The binder, a nanobody, covers a patch of a Methylococcaceae C40 family peptidase made of a short helix, the loop leading into it and a stretch near the C-terminus. The surface mixes small hydrophobic side chains with charged ones. All structures here are predictions, and each outcome reflects how the modelled interface is judged, with nothing measured.

Target sequence: MLLVGCASTPPVPEVKRYPPVVTYALSLQGAPYRWGKASPEEGFDCSGFVQHVYAQQGIRIPRTVSEMAVALPQVSKSDLHAGDLVLFNTVRNKASHVGLYIQDRKFIHAPSSRAGKVQISSLENQYWRQRFIGVRRPNGLEE

Starting nanobody: DVQLVESGGGLVQPGGSLRLSCAASESTSKTYFFAWYRQGPGEQRELVAVIPSKGKTNYADSVKGRFTISRDNAKNMVYLLMSNLRPEDTAVYYCNRDFYRPWGQGTQVTVSS

Structure prediction before any mutation:
């Protein structure tokens, strides 16, 4: 219920300050994983998720992880910022998985049909740590 | 909406060179990425070169040092200069803008020993 004419406002939960790309990505948490899909209505695979999130910011990035690995600027792991793309090798020795970095060694991604949904994972988790291969920073954020 | 037409392919001996061209039907000045892809016989299409409107070009490891992508927004053209060609470079080559799905017909490059 809205209070009209009151000097007080309802308490606002403490919210971490994120770039809009991260805020939007977090709003999609729980969206279903769907191989080959890239929209909230249909669901997402890993690269479709990050492509959609960046498209909502007016920034175009490639559809596949292997394309992102070639096309997007590399950033060292020590220079990792909120919104950066974290790449992983989950299938042989190639870039095959991608997530969007949040903070505190955590990233959001659409991991697999087995996990079923967009969710947050940790770069410190042994599975992801062993498979981490690099960071990419889509250009339009520097404008 | 923008149509891209690839040309400049052909038959070349190993070690040879070709320059591929990509003509856009509309102005290229607002396109952030142009890219060249290729698809060899029985293979999946792969990205080989990317040129952003600002910043550095990037290449797949398999072509780095041999291929050079460039763009000329005044002429609405994108180019791929291919040097020291190898039989494994045999493929249909496709130009692409901003990673949009619709593909043109491409241009065939055949490197025959």
């Amino acid at each position: 219920m809205l209070l009209v004419g009151c000097a007080s406002t309802p308490p606002v939960p403490e919210v971490k300050r994120y770039p809009p790309v991260v805020t939007y990505a977090l709003s999609l948490q729980g969206a279903p994983y769907r191989w080959g899909k890239a929209s909230p209505e249909e669901g997402f695979d890993c690269s479709g998720f990050v492509q959609h999130v960046y498209a909502q910011q007016g920034i175009r990035i490639p559809r596949t992880v292997s394309e992102m690995a070639v096309a997007l600027p590399q950033v060292s792991k020590s220079d990792l910022h909120a919104g950066d793309l974290v790449l992983f090798n989950t299938v042989r020795n190639k870039a095959s998985h991608v997530g969007l970095y949040i903070q505190d060694r955590k990233f959001i991604h659409a991991p697999s049909s087995r996990a079923g949904k967009v969710q947050i994972s940790s770069l410190e988790n042994q599975y992801w740590r062993q498979r981490f291969i690099g960071v990419r920073r889509p250009n339009g954020l520097e404008e | 909406d923008v149509q891209l037409v690839e040309s400049g392919g052909g038959l070349v001996q190993p070690g040879g060179s070709l320059r591929l061209s990509c003509a856009a039907s509309e102005s290229t000045s607002k396109t952030y990425f142009f890219a060249w892809y290729r698809q060899g016989p029985g293979e999946q299409r792969e990205l080989v070169a990317v040129i952003p409107s600002k910043g550095k070009t990037n290449y797949a490891d398999s072509v780095k040092g041999r291929f050079t992508i460039s763009r000329d927004n005044a002429k609405n053209m994108v180019y791929l200069l291919m040097s020291n060609l190898r039989p494994e470079d045999t493929a249909v080559y496709y130009c692409n803008r901003d990673f949009y799905r619709p593909w043109g017909q491409g241009t065939q490059v055949t490197v025959s020993s």

Numbering runs sequentially along each chain, without an antibody scheme. At the outset, the nanobody's framework lies against the target helix, with Tyr37 hydrogen-bonding to Glu67 and Leu47 resting on Glu67 and Val70. In CDR1, Tyr32 hydrogen-bonds to the target's Asn139 and Phe33 meets Leu72, while CDR2's Val50 sits on Ala71. From CDR3, Phe99 covers Ile61, Pro62 and Ala71, and Arg97, Asp98 and Tyr100 gather near the target's Arg60. Every mutation is in the nanobody and is made on the running best.

Asn58→Ser/Asp98→Thr underperforms the starting design in silico by a wide margin. Asn58, in CDR2, only grazes the target's Val70 and Ala71, whereas Asp98 forms a salt bridge with Arg60 that neutral threonine cannot make. The variant has no reliable placement on the target, and either mutation could be responsible.

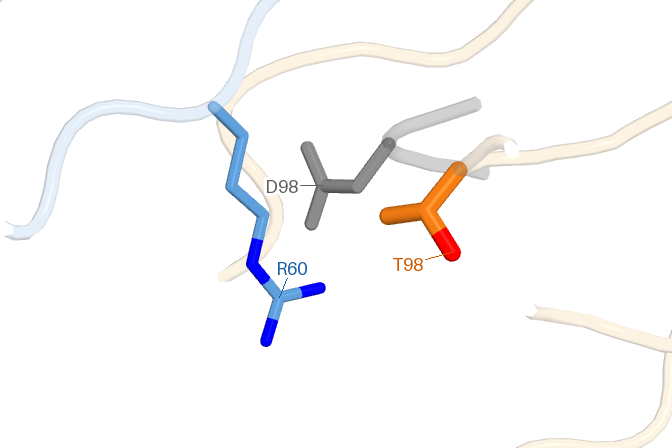
Asp98→Thr beside the target's Arg60, with the variant laid onto the earlier pose, the old side chain gray, the new one orange and target residues blue. Each close-up shows one of several predicted models, with close polar atoms joined by dashes; the description keeps to bonds found in a majority of the models.

Tyr100→Gly/Arg101→Lys outperforms the starting design and becomes the running best. Glycine gives up the tyrosine's packing against the target's Arg60, and neither residue at position 101 holds a steady contact. The ring is evidently dispensable. A more flexible CDR3 may help, but the contacts do not explain the gain.

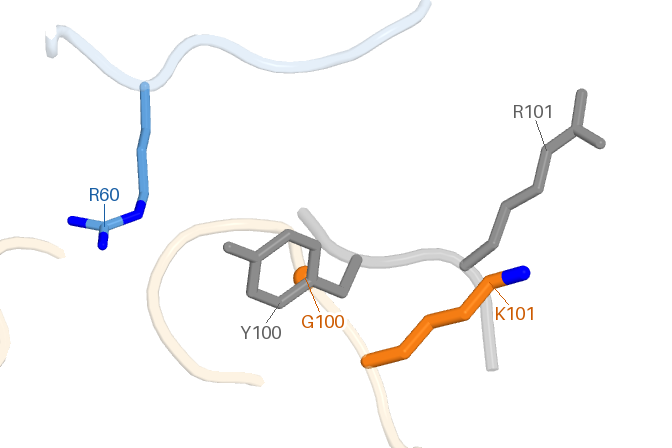
Tyr100→Gly/Arg101→Lys, with the target's Arg60.

With Val50→Thr, the design underperforms badly and no longer settles into a convincing pose. Valine packs against the methyl group of the target's Ala71. Threonine has nearly the same shape but trades a methyl for a hydroxyl, so the likely problem is a polar group buried in a hydrophobic contact.

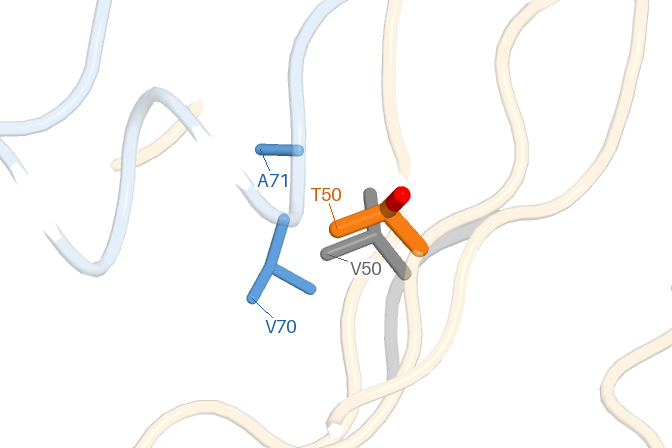
Val50→Thr, with the target's Val70 and Ala71.

Phe33→Val outperforms the running best and takes its place. By this stage the CDR1 ring only brushes the target's Arg60, Ala71 and Leu72, and valine makes no steady contact. Elsewhere, though, the nanobody's Leu47 and Asn58 now pack against Ala71, and Asn58 hydrogen-bonds to its backbone. Removing a bulky, poorly engaged ring seems to let the nanobody sit more snugly on the helix.

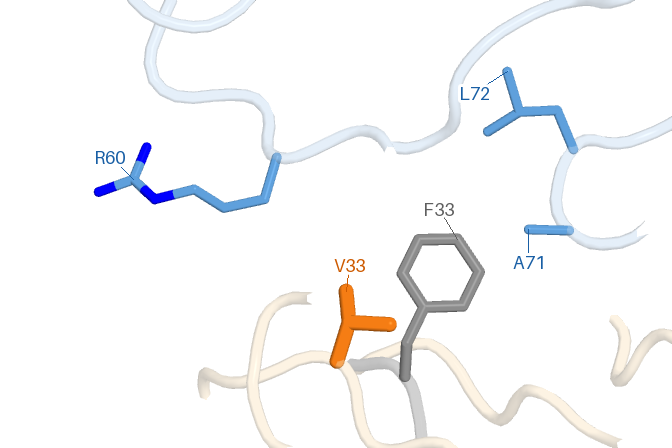
Phe33→Val, with the target's Arg60, Ala71 and Leu72.

Ser53→Pro/Lys54→Arg comes out about level with the running best and is not kept. Neither serine nor proline engages the target from this part of CDR2. Lysine skims the target's Asn139, and arginine skims Glu143 as well, apparently too lightly to matter.

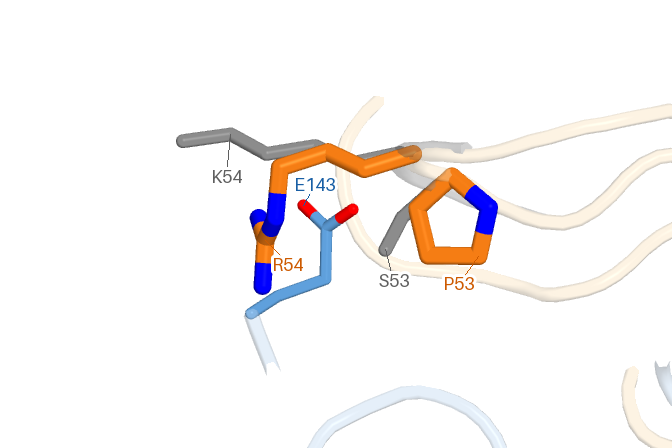
Ser53→Pro/Lys54→Arg, with the target's Glu143.

Asn58→Asp underperforms heavily, leaving no dependable pose. The asparagine packs against the target's Ala71 and hydrogen-bonds to its backbone, presumably donating to the carbonyl. Aspartate is the same size but cannot donate that bond, and would put a negative charge near the carbonyls at the helix end.

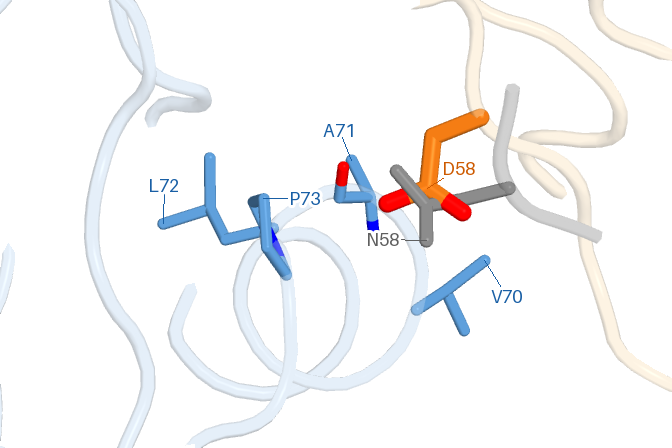
Asn58→Asp, with the target's Val70, Ala71, Leu72 and Pro73.

For Tyr32→Arg/Asp98→Ser the result is essentially a tie, so the running best stands. Tyr32 has no steady contact by now, whereas arginine hydrogen-bonds to the backbone of the target's Arg60 and Leu141 and lies along Leu141, Glu142 and Glu143. Ser98 still packs against Arg60 and adds a hydrogen bond through its own backbone. The pose shifts, however: the nanobody's Asn58 leaves Ala71 for the backbone of Val70, Phe99 loses Arg60, and Arg97 comes close to that like charge. Gains and losses appear to cancel.

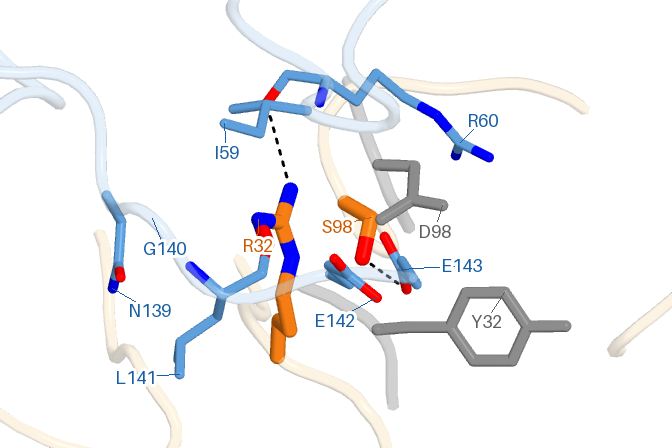
Tyr32→Arg/Asp98→Ser, with the target's Arg60, Leu141, Glu142 and Glu143 among the residues drawn.

Val50→Ala/Asp98→Phe greatly underperforms, and the prediction cannot place it with confidence. Alanine would offer less surface to the target's Ala71, while phenylalanine puts a large ring where aspartate packed against Arg60. A gap and a crowded spot are both plausible, and the pair does not separate them.

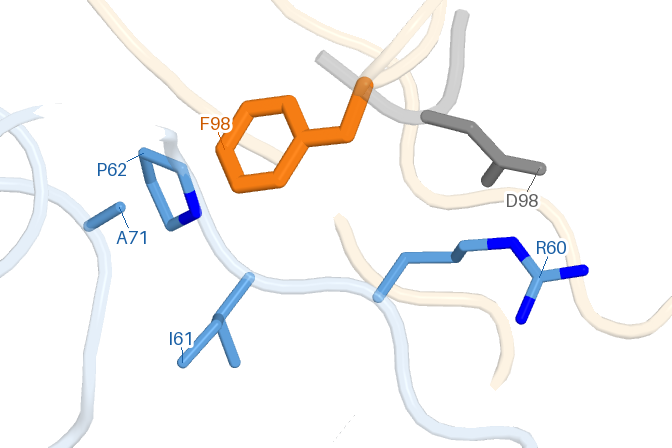
Asp98→Phe laid onto the earlier pose, with the target's Arg60, Ile61, Pro62 and Ala71.

Tyr59→His/Phe99→Met also underperforms severely, with no trustworthy pose. Tyr59, in CDR2, hardly reaches the target's Val70, but Phe99 spans Arg60, Ile61, Pro62 and Ala71. Flexible methionine may be a poor substitute for a flat ring there, although the histidine could contribute to the loss.

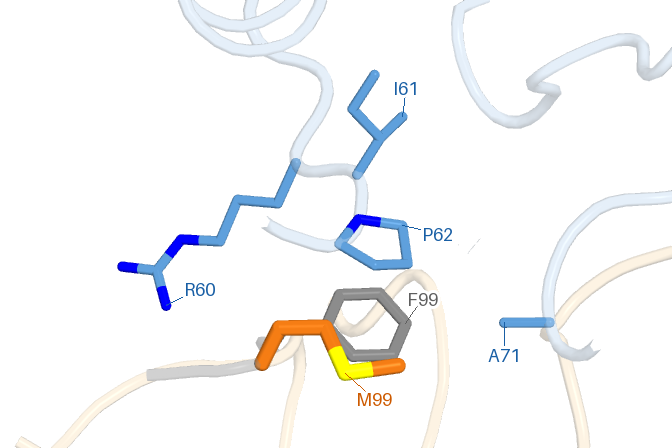
Phe99→Met, with the target's Arg60, Ile61, Pro62 and Ala71.

Lys54→Tyr underperforms the running best by a long way. In place of lysine's glancing contact with the target's Asn139, tyrosine makes a backbone hydrogen bond to it and packs against Gly140, and the nanobody's Asp98 regains its salt bridge with Arg60. These added contacts do not account for the drop. Losing a positive charge near the acidic tail is one possibility.

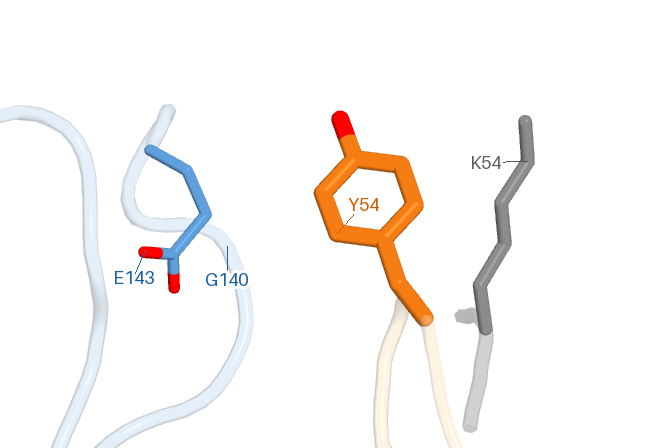
Lys54→Tyr, with the target's Gly140 and Glu143.

The Val50→Leu/Ser53→Gly design underperforms sharply and lacks a credible pose. Ser53 has no steady contact to lose, though glycine could loosen CDR2. Leucine keeps the hydrophobic character facing the target's Ala71 but is longer and branches differently. Taken with the threonine and alanine variants, this suggests that position 50 needs both valine's shape and its chemistry.

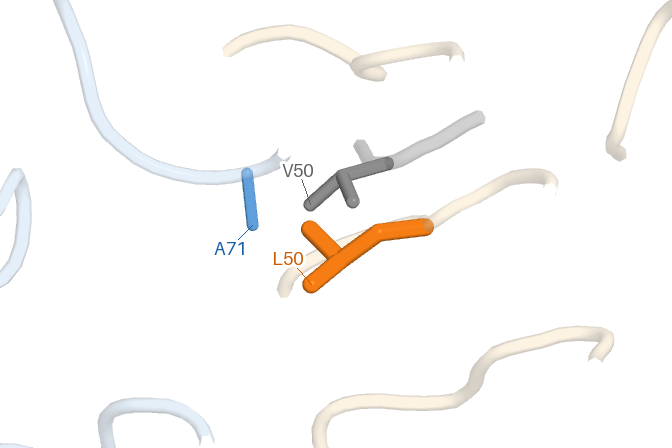
Val50→Leu, with the target's Ala71.

Asn58→His/Phe99→Gln underperforms by a large margin, again without a reliable placement. Histidine brings a bulkier ring to asparagine's hydrogen-bonding site on the target's Ala71, and glutamine puts a polar amide where phenylalanine covered Ile61 and Pro62. Two contacts are disturbed together, so neither can be singled out.

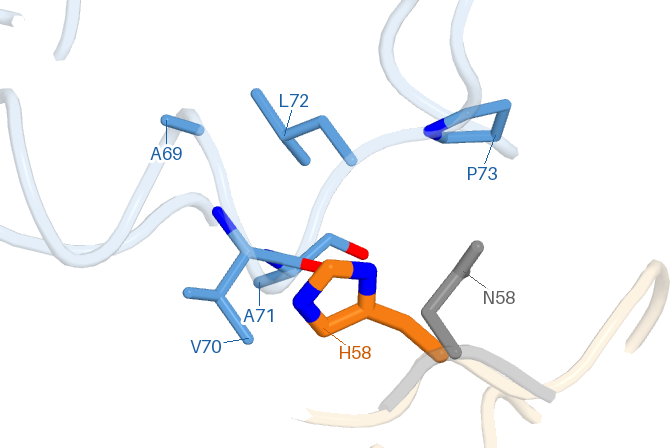
Asn58→His laid onto the earlier pose, with the target's Ala69 through Pro73.

On its own, Asn58→Val strongly underperforms. Valine still packs against the target's Ala71, and the nanobody's Asp98 recovers its salt bridge with Arg60, but the hydrogen bond to the Ala71 backbone is gone. As with aspartate, the missing amide seems to matter in this pose.

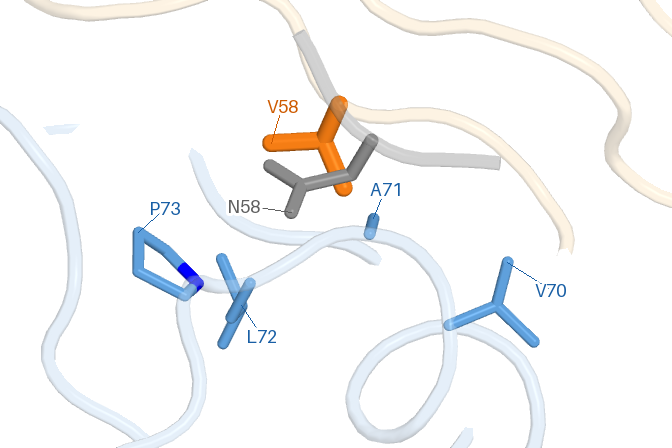
Asn58→Val, with the target's Val70, Ala71, Leu72 and Pro73.

Pro52→Phe/Ser53→Ala roughly matches the running best and is not carried forward. Proline just grazes the target's Asn139, whereas phenylalanine packs against Leu141; position 53 stays unengaged. The nanobody's Leu47 loses Ala71, so one hydrophobic contact may simply be traded for another.

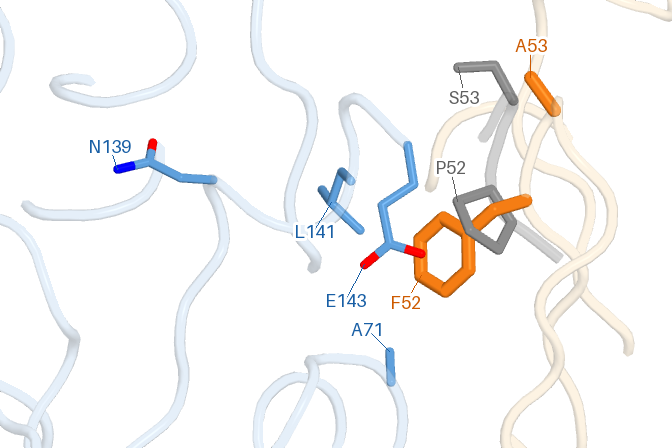
Pro52→Phe/Ser53→Ala, with the target's Ala71, Asn139, Leu141 and Glu143.

Lys54→Arg/Asp98→Ser outperforms the running best by a wide margin and replaces it. Arg54 packs against the target's Glu143 and forms a salt bridge with it, while Ser98 leaves Arg60 to hydrogen-bond to Glu142. The pose shifts, bringing the nanobody's Thr31 onto Glu143 with a backbone-to-backbone hydrogen bond, and Val33 onto Leu141. Asn58 gives up Ala71, and Phe99 gives up Arg60. Adding a far-reaching guanidinium and removing a carboxylate both plausibly suit an acidic tail. Each mutation appeared earlier in a different pair that merely tied, so they may work together, but neither is tested alone.

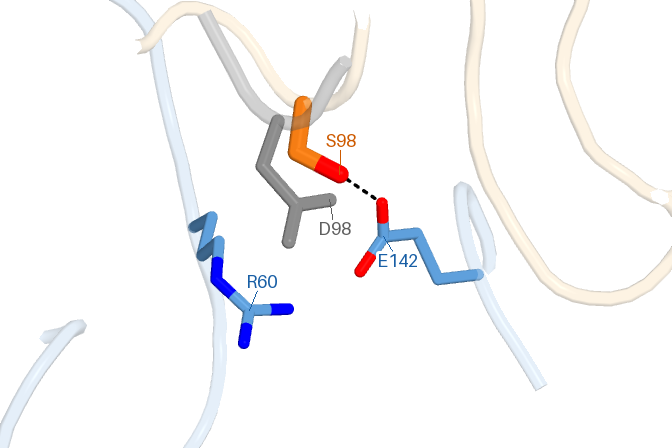
Asp98→Ser, with the target's Arg60 and Glu142.

This design is the best overall and far outperforms the start in silico, with a confidently predicted interface. It carries Phe33→Val/Lys54→Arg/Asp98→Ser/Tyr100→Gly/Arg101→Lys.

Final nanobody: DVQLVESGGGLVQPGGSLRLSCAASESTSKTYVFAWYRQGPGEQRELVAVIPSRGKTNYADSVKGRFTISRDNAKNMVYLLMSNLRPEDTAVYYCNRSFGKPWGQGTQVTVSS

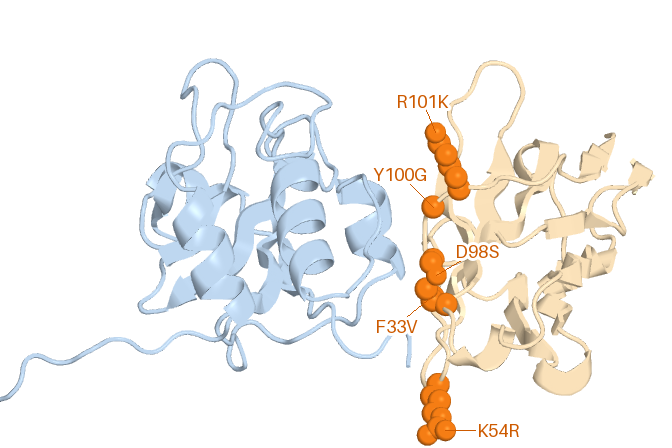
The whole final complex, with the target pale blue, the nanobody pale orange and side chains that differ from the start as orange spheres.

The predictions favor a binder that holds both the helix and the C-terminal tail. On the helix side, they favor Tyr37 hydrogen-bonding to the target's Glu67, Leu47 across Glu67, Val70 and Ala71, valine at position 50 against Ala71, and an aromatic Phe99 spanning Ile61, Pro62, Ala71 and Leu141. Tyr37 and Leu47 are never varied, and Phe99 changes only in pairs. Along the tail, they favor compact Val33 and Pro52 against Leu141, backbone hydrogen bonds from Thr31, Val33 and Ser53, a small neutral donor at position 98 for Glu142, and arginine at position 54 for Glu143.

The things to avoid are a polar or resized side chain at position 50, a bulky ring at 33 and tyrosine at 54. Asn58 is best retained, since every replacement tried belongs to a much poorer design, even though its Ala71 contact is absent from the final pose. A salt bridge to the target's Arg60 appears unnecessary for strong predicted binding.